The target, transcription elongation factor GreA: MLEEIRTKIEQEISKLMHELNVELPVRIKIAMEHGDLRENAEFKAAKERQAFVEARLDHLTTRMTELSKIDLSDLSYDRVGFGSRVKIHDVELEEDFNFTITAGDFIDLDAGQVSLESPIGRGLLGAKEGEDVTINLPAGKRLYKVLAVSTLPQQLED

The starting design, an 81-residue helical minibinder: QNFNKKYTAEEIFRAIVRGLAFYTEWSVYDLAEKKGITEESALKIMKFAYGSEENVDTPEDRKKFEEKLLEIIEEDLKKQQ

Predicted complex (target, then binder):
Amino acid sequence: MLEEIRTKIEQEISKLMHELNVELPVRIKIAMEHGDLRENAEFKAAKERQAFVEARLDHLTTRMTELSKIDLSDLSYDRVGFGSRVKIHDVELEEDFNFTITAGDFIDLDAGQVSLESPIGRGLLGAKEGEDVTINLPAGKRLYKVLAVSTLPQQLED
Amino acid sequence: QNFNKKYTAEEIFRAIVRGLAFYTEWSVYDLAEKKGITEESALKIMKFAYGSEENVDTPEDRKKFEEKLLEIIEEDLKKQQ
Repeated sequence: MLEEIRTKIEQEISKLMHELNVELPVRIKIAMEHGDLRENAEFKAAKERQAFVEARLDHLTTRMTELSKIDLSDLSYDRVGFGSRVKIHDVELEEDFNFTITAGDFIDLDAGQVSLESPIGRGLLGAKEGEDVTINLPAGKRLYKVLAVSTLPQQLED
Repeated sequence: QNFNKKYTAEEIFRAIVRGLAFYTEWSVYDLAEKKGITEESALKIMKFAYGSEENVDTPEDRKKFEEKLLEIIEEDLKKQQ
């Protein structure tokens, strides 16, 4: 699980580093040969892409650091953490959601995956079964009831 | 072999609203782009949703938030036509 997440982040970093160090310099050089940089849409587009790639790389580097801090031997037995299977109730929608807590940005909600770094994942971290949790979502605060928690340590005993 | 799927503004809006709770900020960016939103507007959506210091405390605040989000989506799709 962690190694697959690490590999996906490393692959994306590698692609972006190649774009930043190889492709974008060439693209900028070619655009500069047109002579009028103030009205050069290709130069502007290339510089905007460069800034985007730099921001994305900074983000992914942060994710790699966060991933390296996950210690499977320190996971709580009864509080939500990495690998926990969680069932929650959305009080406003009167709706239940089931998912597994994972990490990184390369997750699949339709496969029941929610990242530790998402608003829901950060809000649930450390919660116990039976707790009410108020989570700050981008669209506002939401109240959830934690209906069930099966932590990774608990799963390994089964 | 390639299947190019176009989404309506409402379909994109609903996917993004669901994603705001369950996805990370850059996953929401990727979702918007996958649904056909330009890079510029996907960044605008991400910055609007995750960079605002405005409180979304009331149902009226939430409605305004969602209306602005839909506006960004609609303007992007209109520019592409």

The site on GreA includes a helical face (F52, R56, H59), a loop mixing acidic and nonpolar residues (D105, I107, L109, D110), a hydrophobic patch (F97, F99, I120), and a loop from L137 to G140. All structures and outcomes here are computed predictions, untested by experiment. Each mutant of the binder is built on and compared with the template, the best design so far.

Problem. Binder loop residue T24 hydrogen-bonds to target D105 and rests against target E117 and S118. Does T24H improve the modelled fit?

Solution. No, predicted binding worsens greatly, and no reliable pose emerges. A histidine ring probably cannot replace the small hydroxyl-bearing side chain in this space.

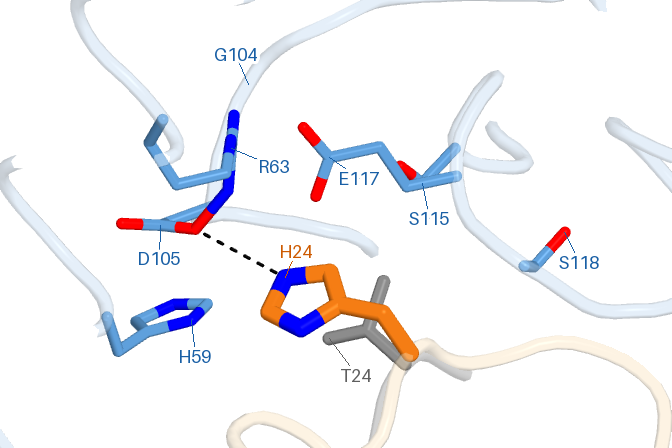
T24H near target D105, E117 and S118, with the old side chain gray, the new one orange and target residues blue. Here and below, any dashes link polar atoms that lie close in one sampled model; only those that persist from model to model count as bonds in the text.

Problem. In binder helix 1, F22 contacts target F97, F99, L109 and I120, while its neighbor Y23 meets target I107 and L109. Would F22P/Y23F be predicted to bind more strongly or more weakly?

Solution. Much more weakly, it seems, with no dependable placement on the target. Proline likely costs aromatic packing and disturbs the helix, although neither mutation is tested alone.

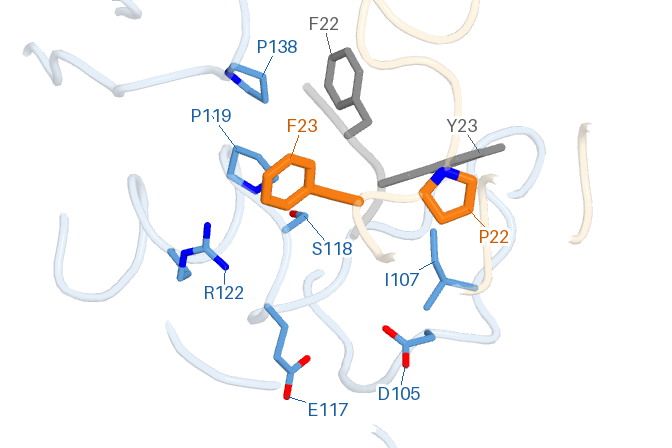
F22P/Y23F laid onto the template's pose, near target I107, S118 and P119.

Problem. Binder loop residue V56 lies against target A139 and G140. Determine whether predicted binding rises after V56F.

Solution. No, it stays about flat. F56 keeps only target A139, while binder D57 and R62 gain hydrogen bonds to the backbone of target K141. These changes may offset each other.

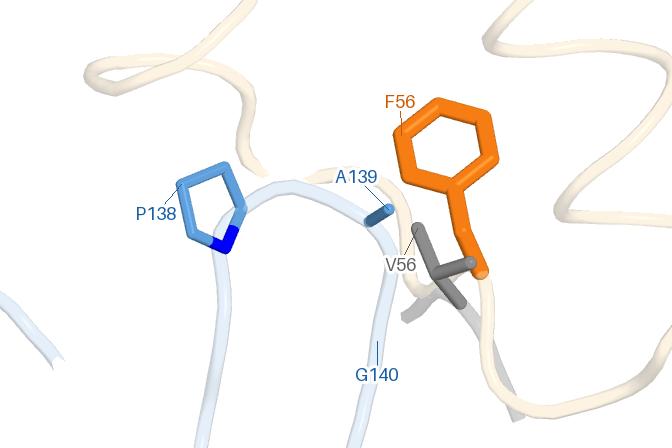
V56F beside target P138, A139 and G140.

Problem. Binder loop residue Y23 covers target I107 and L109. Does Y23G leave predicted binding unchanged?

Solution. No, it goes up, and this mutant becomes the template. G23 only grazes the target, and binder A21 loses its backbone hydrogen bond to target I120, though binder R62 gains one to target K141. The contacts do not readily explain the gain; perhaps tyrosine fits this loop awkwardly.

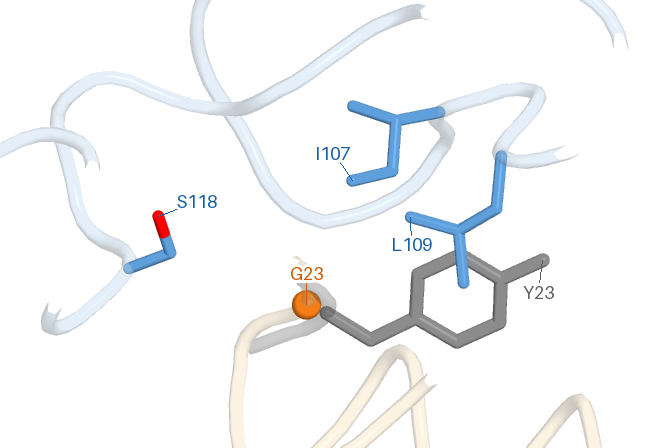
Y23G beside target I107, L109 and S118.

Problem. Binder F22 now contacts target F97, V114 and I120, and binder T24 still bonds to target D105. Consider F22P/T24N. Does it raise, lower, or preserve predicted binding?

Solution. It lowers it sharply, leaving the pose uncertain. Proline is again a suspect, but asparagine may also disrupt the loop.

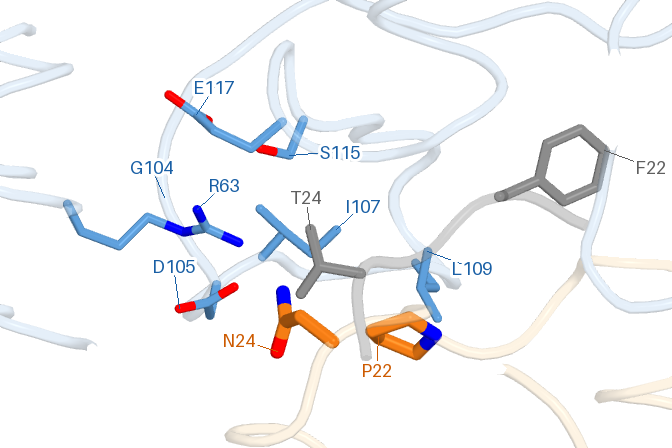
F22P/T24N laid onto the template's pose, near target D105, L109 and E117.

Problem. W26, in binder helix 2, lies against target F52, R56, H59 and D105. Classify the effect of W26F on predicted affinity: enhancing, neutral, or detrimental?

Solution. Strongly detrimental. F26 keeps those partners and adds target A55, while binder R18 loses its salt bridge to target D110. Tryptophan's larger ring probably fills this surface better.

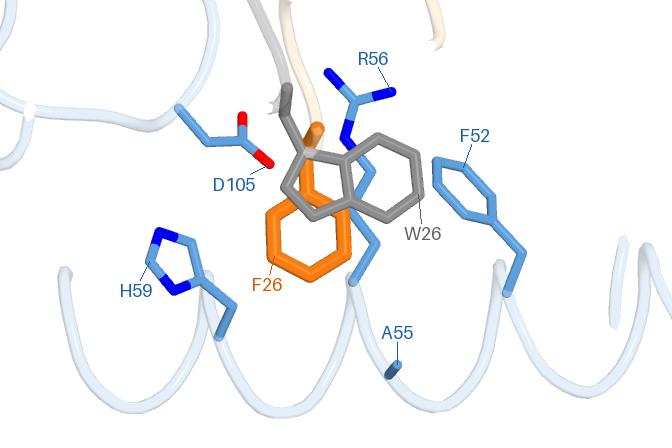
W26F among target F52, A55, R56, H59 and D105.

Problem. Binder L31 (helix 2) and A49 (helix 3) just brush target L109 and P138, respectively. Does L31V/A49E improve modelled complementarity?

Solution. No, predicted binding worsens greatly. V31 stays marginal, while E49 meets target P138 and binder Y50 loses that contact. A charge beside the nonpolar proline may be costly, as may valine's poor helix propensity.

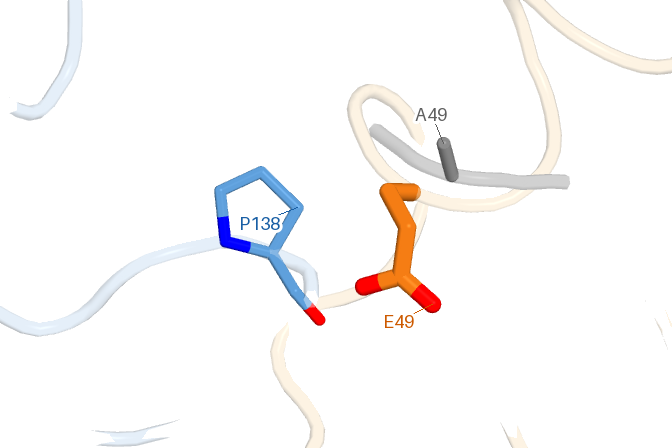
A49E beside target P138.

Problem. In binder helix 1, R18 forms a salt bridge with target D110 and a hydrogen bond to the backbone of target L109. Binder L20 touches target P138. Would R18Q/L20I be a stronger or a weaker candidate?

Solution. Weaker, by prediction. I20 keeps its contact, but Q18 loses both polar links. The missing charge is a plausible cause, though it is not isolated.

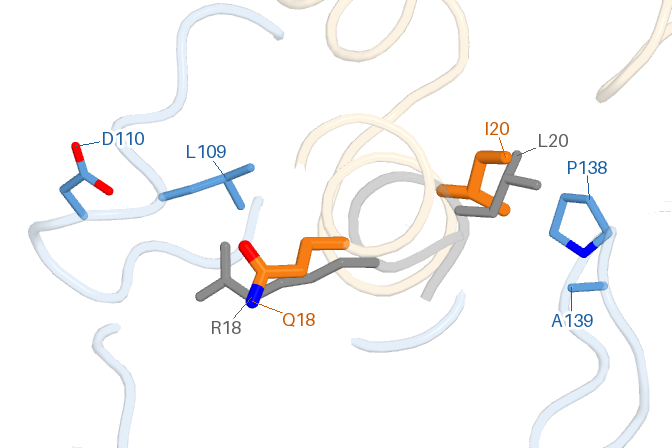
R18Q/L20I near target L109, D110, P138 and A139.

Problem. Binder D30, in helix 2, pairs with target R56, and binder V56 contacts target A139 and G140. Determine whether predicted binding rises after D30L/V56L.

Solution. No, it falls steeply. L30 hardly reaches the target, and binder L56 keeps only target A139. Since V56F is tolerated, the lost salt bridge is the likelier cause.

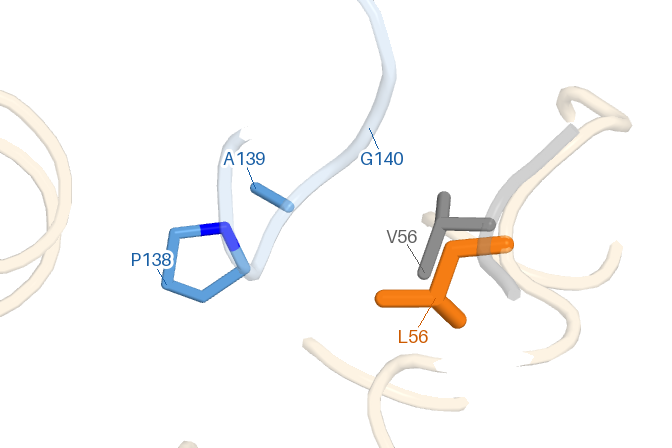
V56L beside target P138, A139 and G140.

Problem. Binder V17, in helix 1, has no lasting target contact, and binder G23 skims target I107, L109, S118 and P119. Does V17Y/G23M leave predicted binding unchanged?

Solution. No, it goes up, and both mutations enter the template. Y17 reaches target A139, M23 settles against target I107 and L109, and binder A21 regains its backbone bond to target I120. Flexible methionine may suit the loop better than tyrosine, but either mutation could supply the gain.

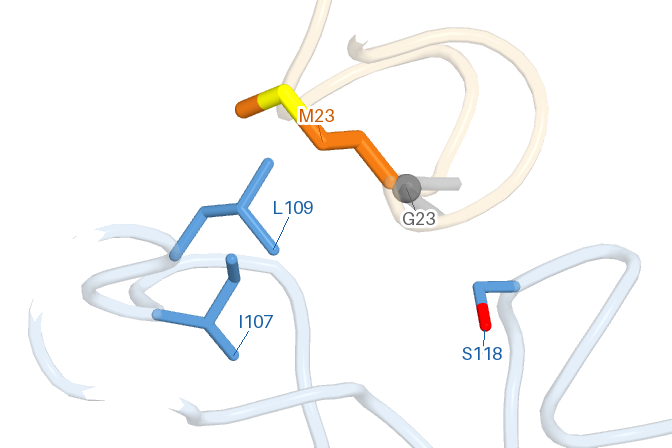
G23M beside target I107, L109 and S118.

Problem. Binder W26 contacts target F52, R56, H59 and D105, while F65, in binder helix 4, meets target P138 and A139. Consider W26E/F65W. Does it raise, lower, or preserve predicted binding?

Solution. It lowers it greatly. E26 gains a salt bridge to target R56 and W65 a hydrogen bond to the backbone of target P138, but binder M23 loses its packing and binder T24 its bond to target D105. The new polar links probably cannot replace the ring at position 26.

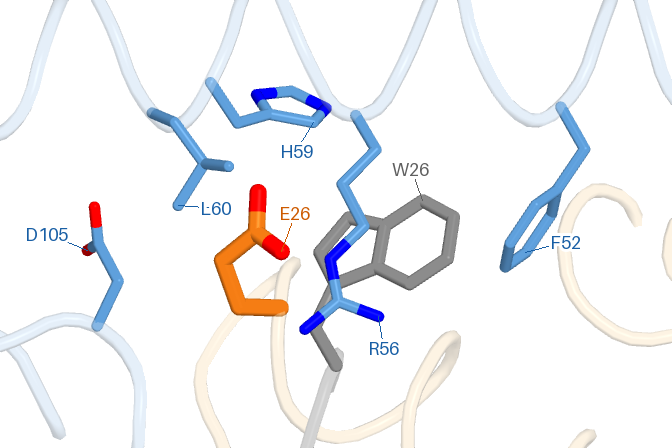
W26E among target F52, R56, H59 and D105.

Problem. Binder S27 (helix 2) hydrogen-bonds to the backbone of target D105, and binder E39 (helix 3) forms a salt bridge with target R49. Classify S27Q/E39L as enhancing, neutral, or detrimental for predicted affinity.

Solution. Enhancing, and both mutations join the template. Q27 lies against target D105 and I107, bonding to the latter's backbone. L39 meets target F52, and binder W26 gains a hydrogen bond to target H59. Glutamine's reach and leucine's nonpolar surface may both contribute.

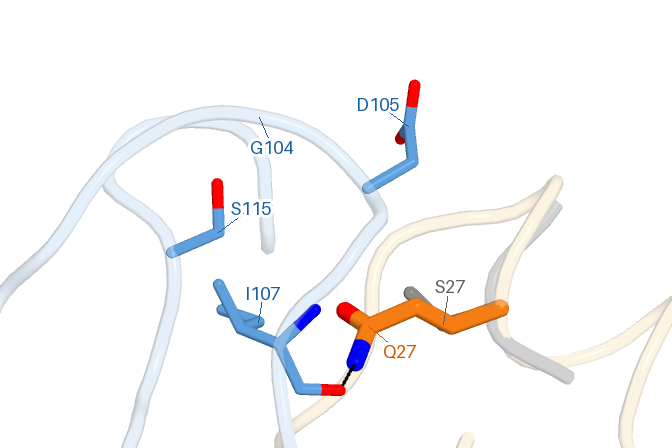
S27Q near target G104, D105, I107 and S115.

Problem. Binder R18 touches target L109 and pairs with target D110, whereas E25, in binder helix 2, has no persistent target contact. Does R18K/E25R improve the modelled fit?

Solution. No, predicted binding is essentially unchanged, and the template stays. K18 keeps target L109 without the salt bridge, and R25 remains unengaged. That bridge therefore seems dispensable here.

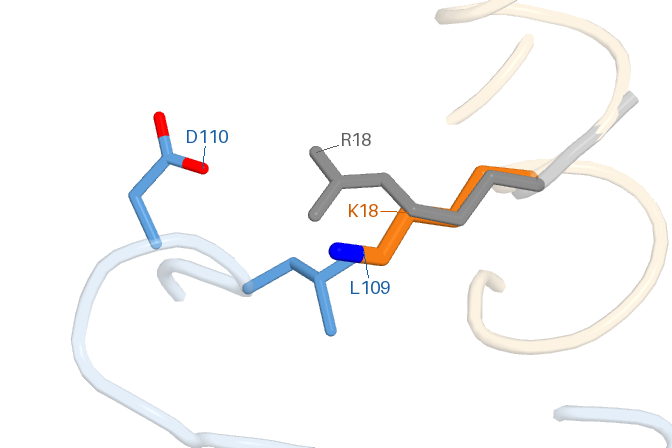
R18K beside target L109 and D110.

Problem. Binder V56 still rests on target A139 and G140. Would V56Y be a stronger or a weaker candidate?

Solution. Neither; it is predicted to be about equivalent. Y56 only skims the target loop, while binder D57 bonds to the backbone of target K141, perhaps compensating.

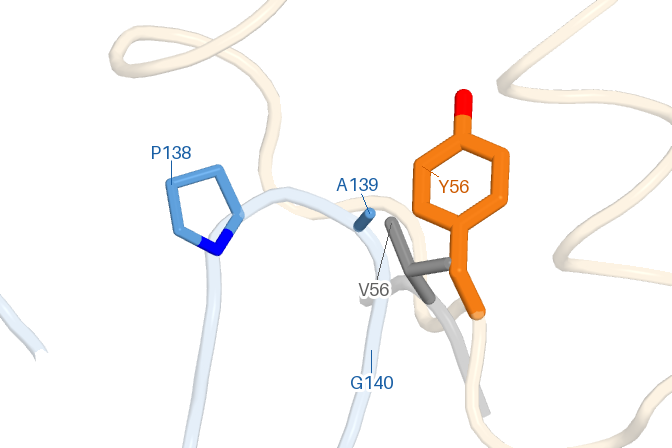
V56Y beside target P138, A139 and G140.

Problem. In the same template, binder V56 contacts target A139 and G140, binder R18 meets target L109 and D110, and binder W26 engages target F52, R56, H59 and D105. Determine whether predicted binding rises after R18M/W26S.

Solution. No, it falls sharply. M18 shifts to target F97, S26 scarcely reaches target D105, and binder Q27 loses its bond to target I107. Given W26F, losing tryptophan is probably the main cost.

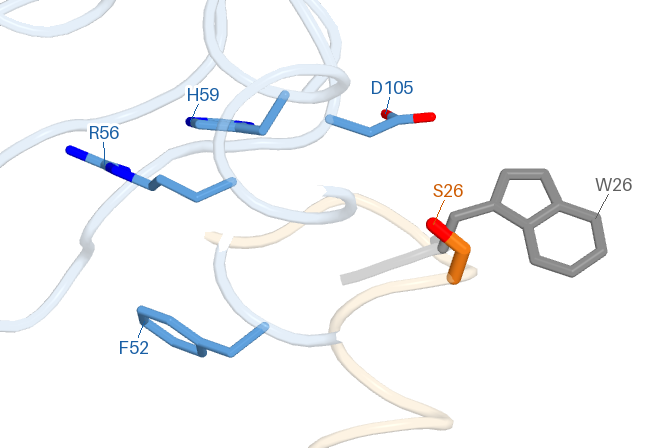
W26S among target F52, R56, H59 and D105.

Problem. Binder V56 sits against target A139 and G140. Does V56F leave the current template's predicted binding unchanged?

Solution. Yes, roughly unchanged, so valine stays. F56 makes only glancing contact, and binder D57 again bonds to target K141. An aromatic ring seems to add little here.

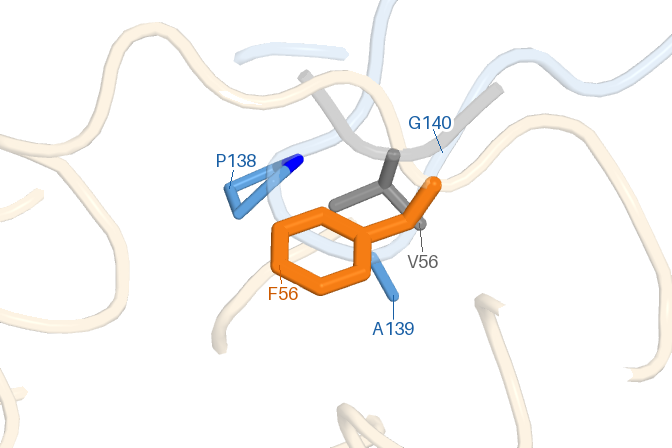
V56F beside target P138, A139 and G140.

The best design carries V17Y/Y23M/S27Q/E39L and is predicted to be far better than the start: QNFNKKYTAEEIFRAIYRGLAFMTEWQVYDLAEKKGITLESALKIMKFAYGSEENVDTPEDRKKFEEKLLEIIEEDLKKQQ

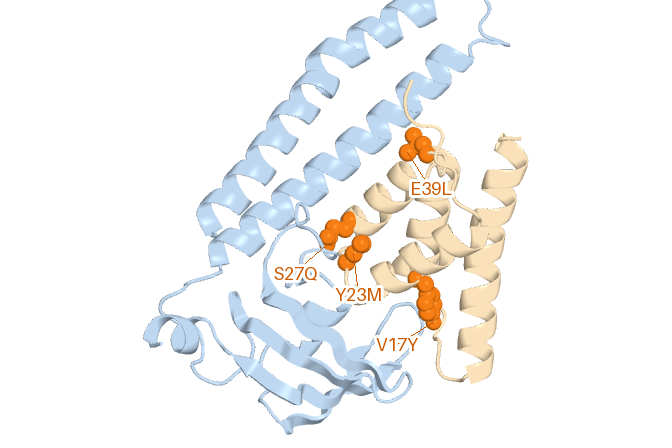
The final complex, target pale blue and binder pale orange, with side chains changed from the start as orange spheres.

The predictions favor tryptophan at binder position 26, against target F52, R56 and H59, and threonine at 24, bonded to target D105. Paired mutations also suggest keeping binder F22 on the hydrophobic patch and acidic binder D30 opposite target R56. They favor aromatic Y17 with flexible, nonpolar M23 on the binder, and a long hydrogen-bonding Q27 with hydrophobic L39, though each pair is supported only as a unit.

Binder position 18 appears to accept arginine or lysine, and position 56 tolerates aromatics without benefit. The predictions argue against histidine at 24 and smaller residues at 26 and, less directly, against proline at 22, leucine at 30 and the L31V/A49E pair.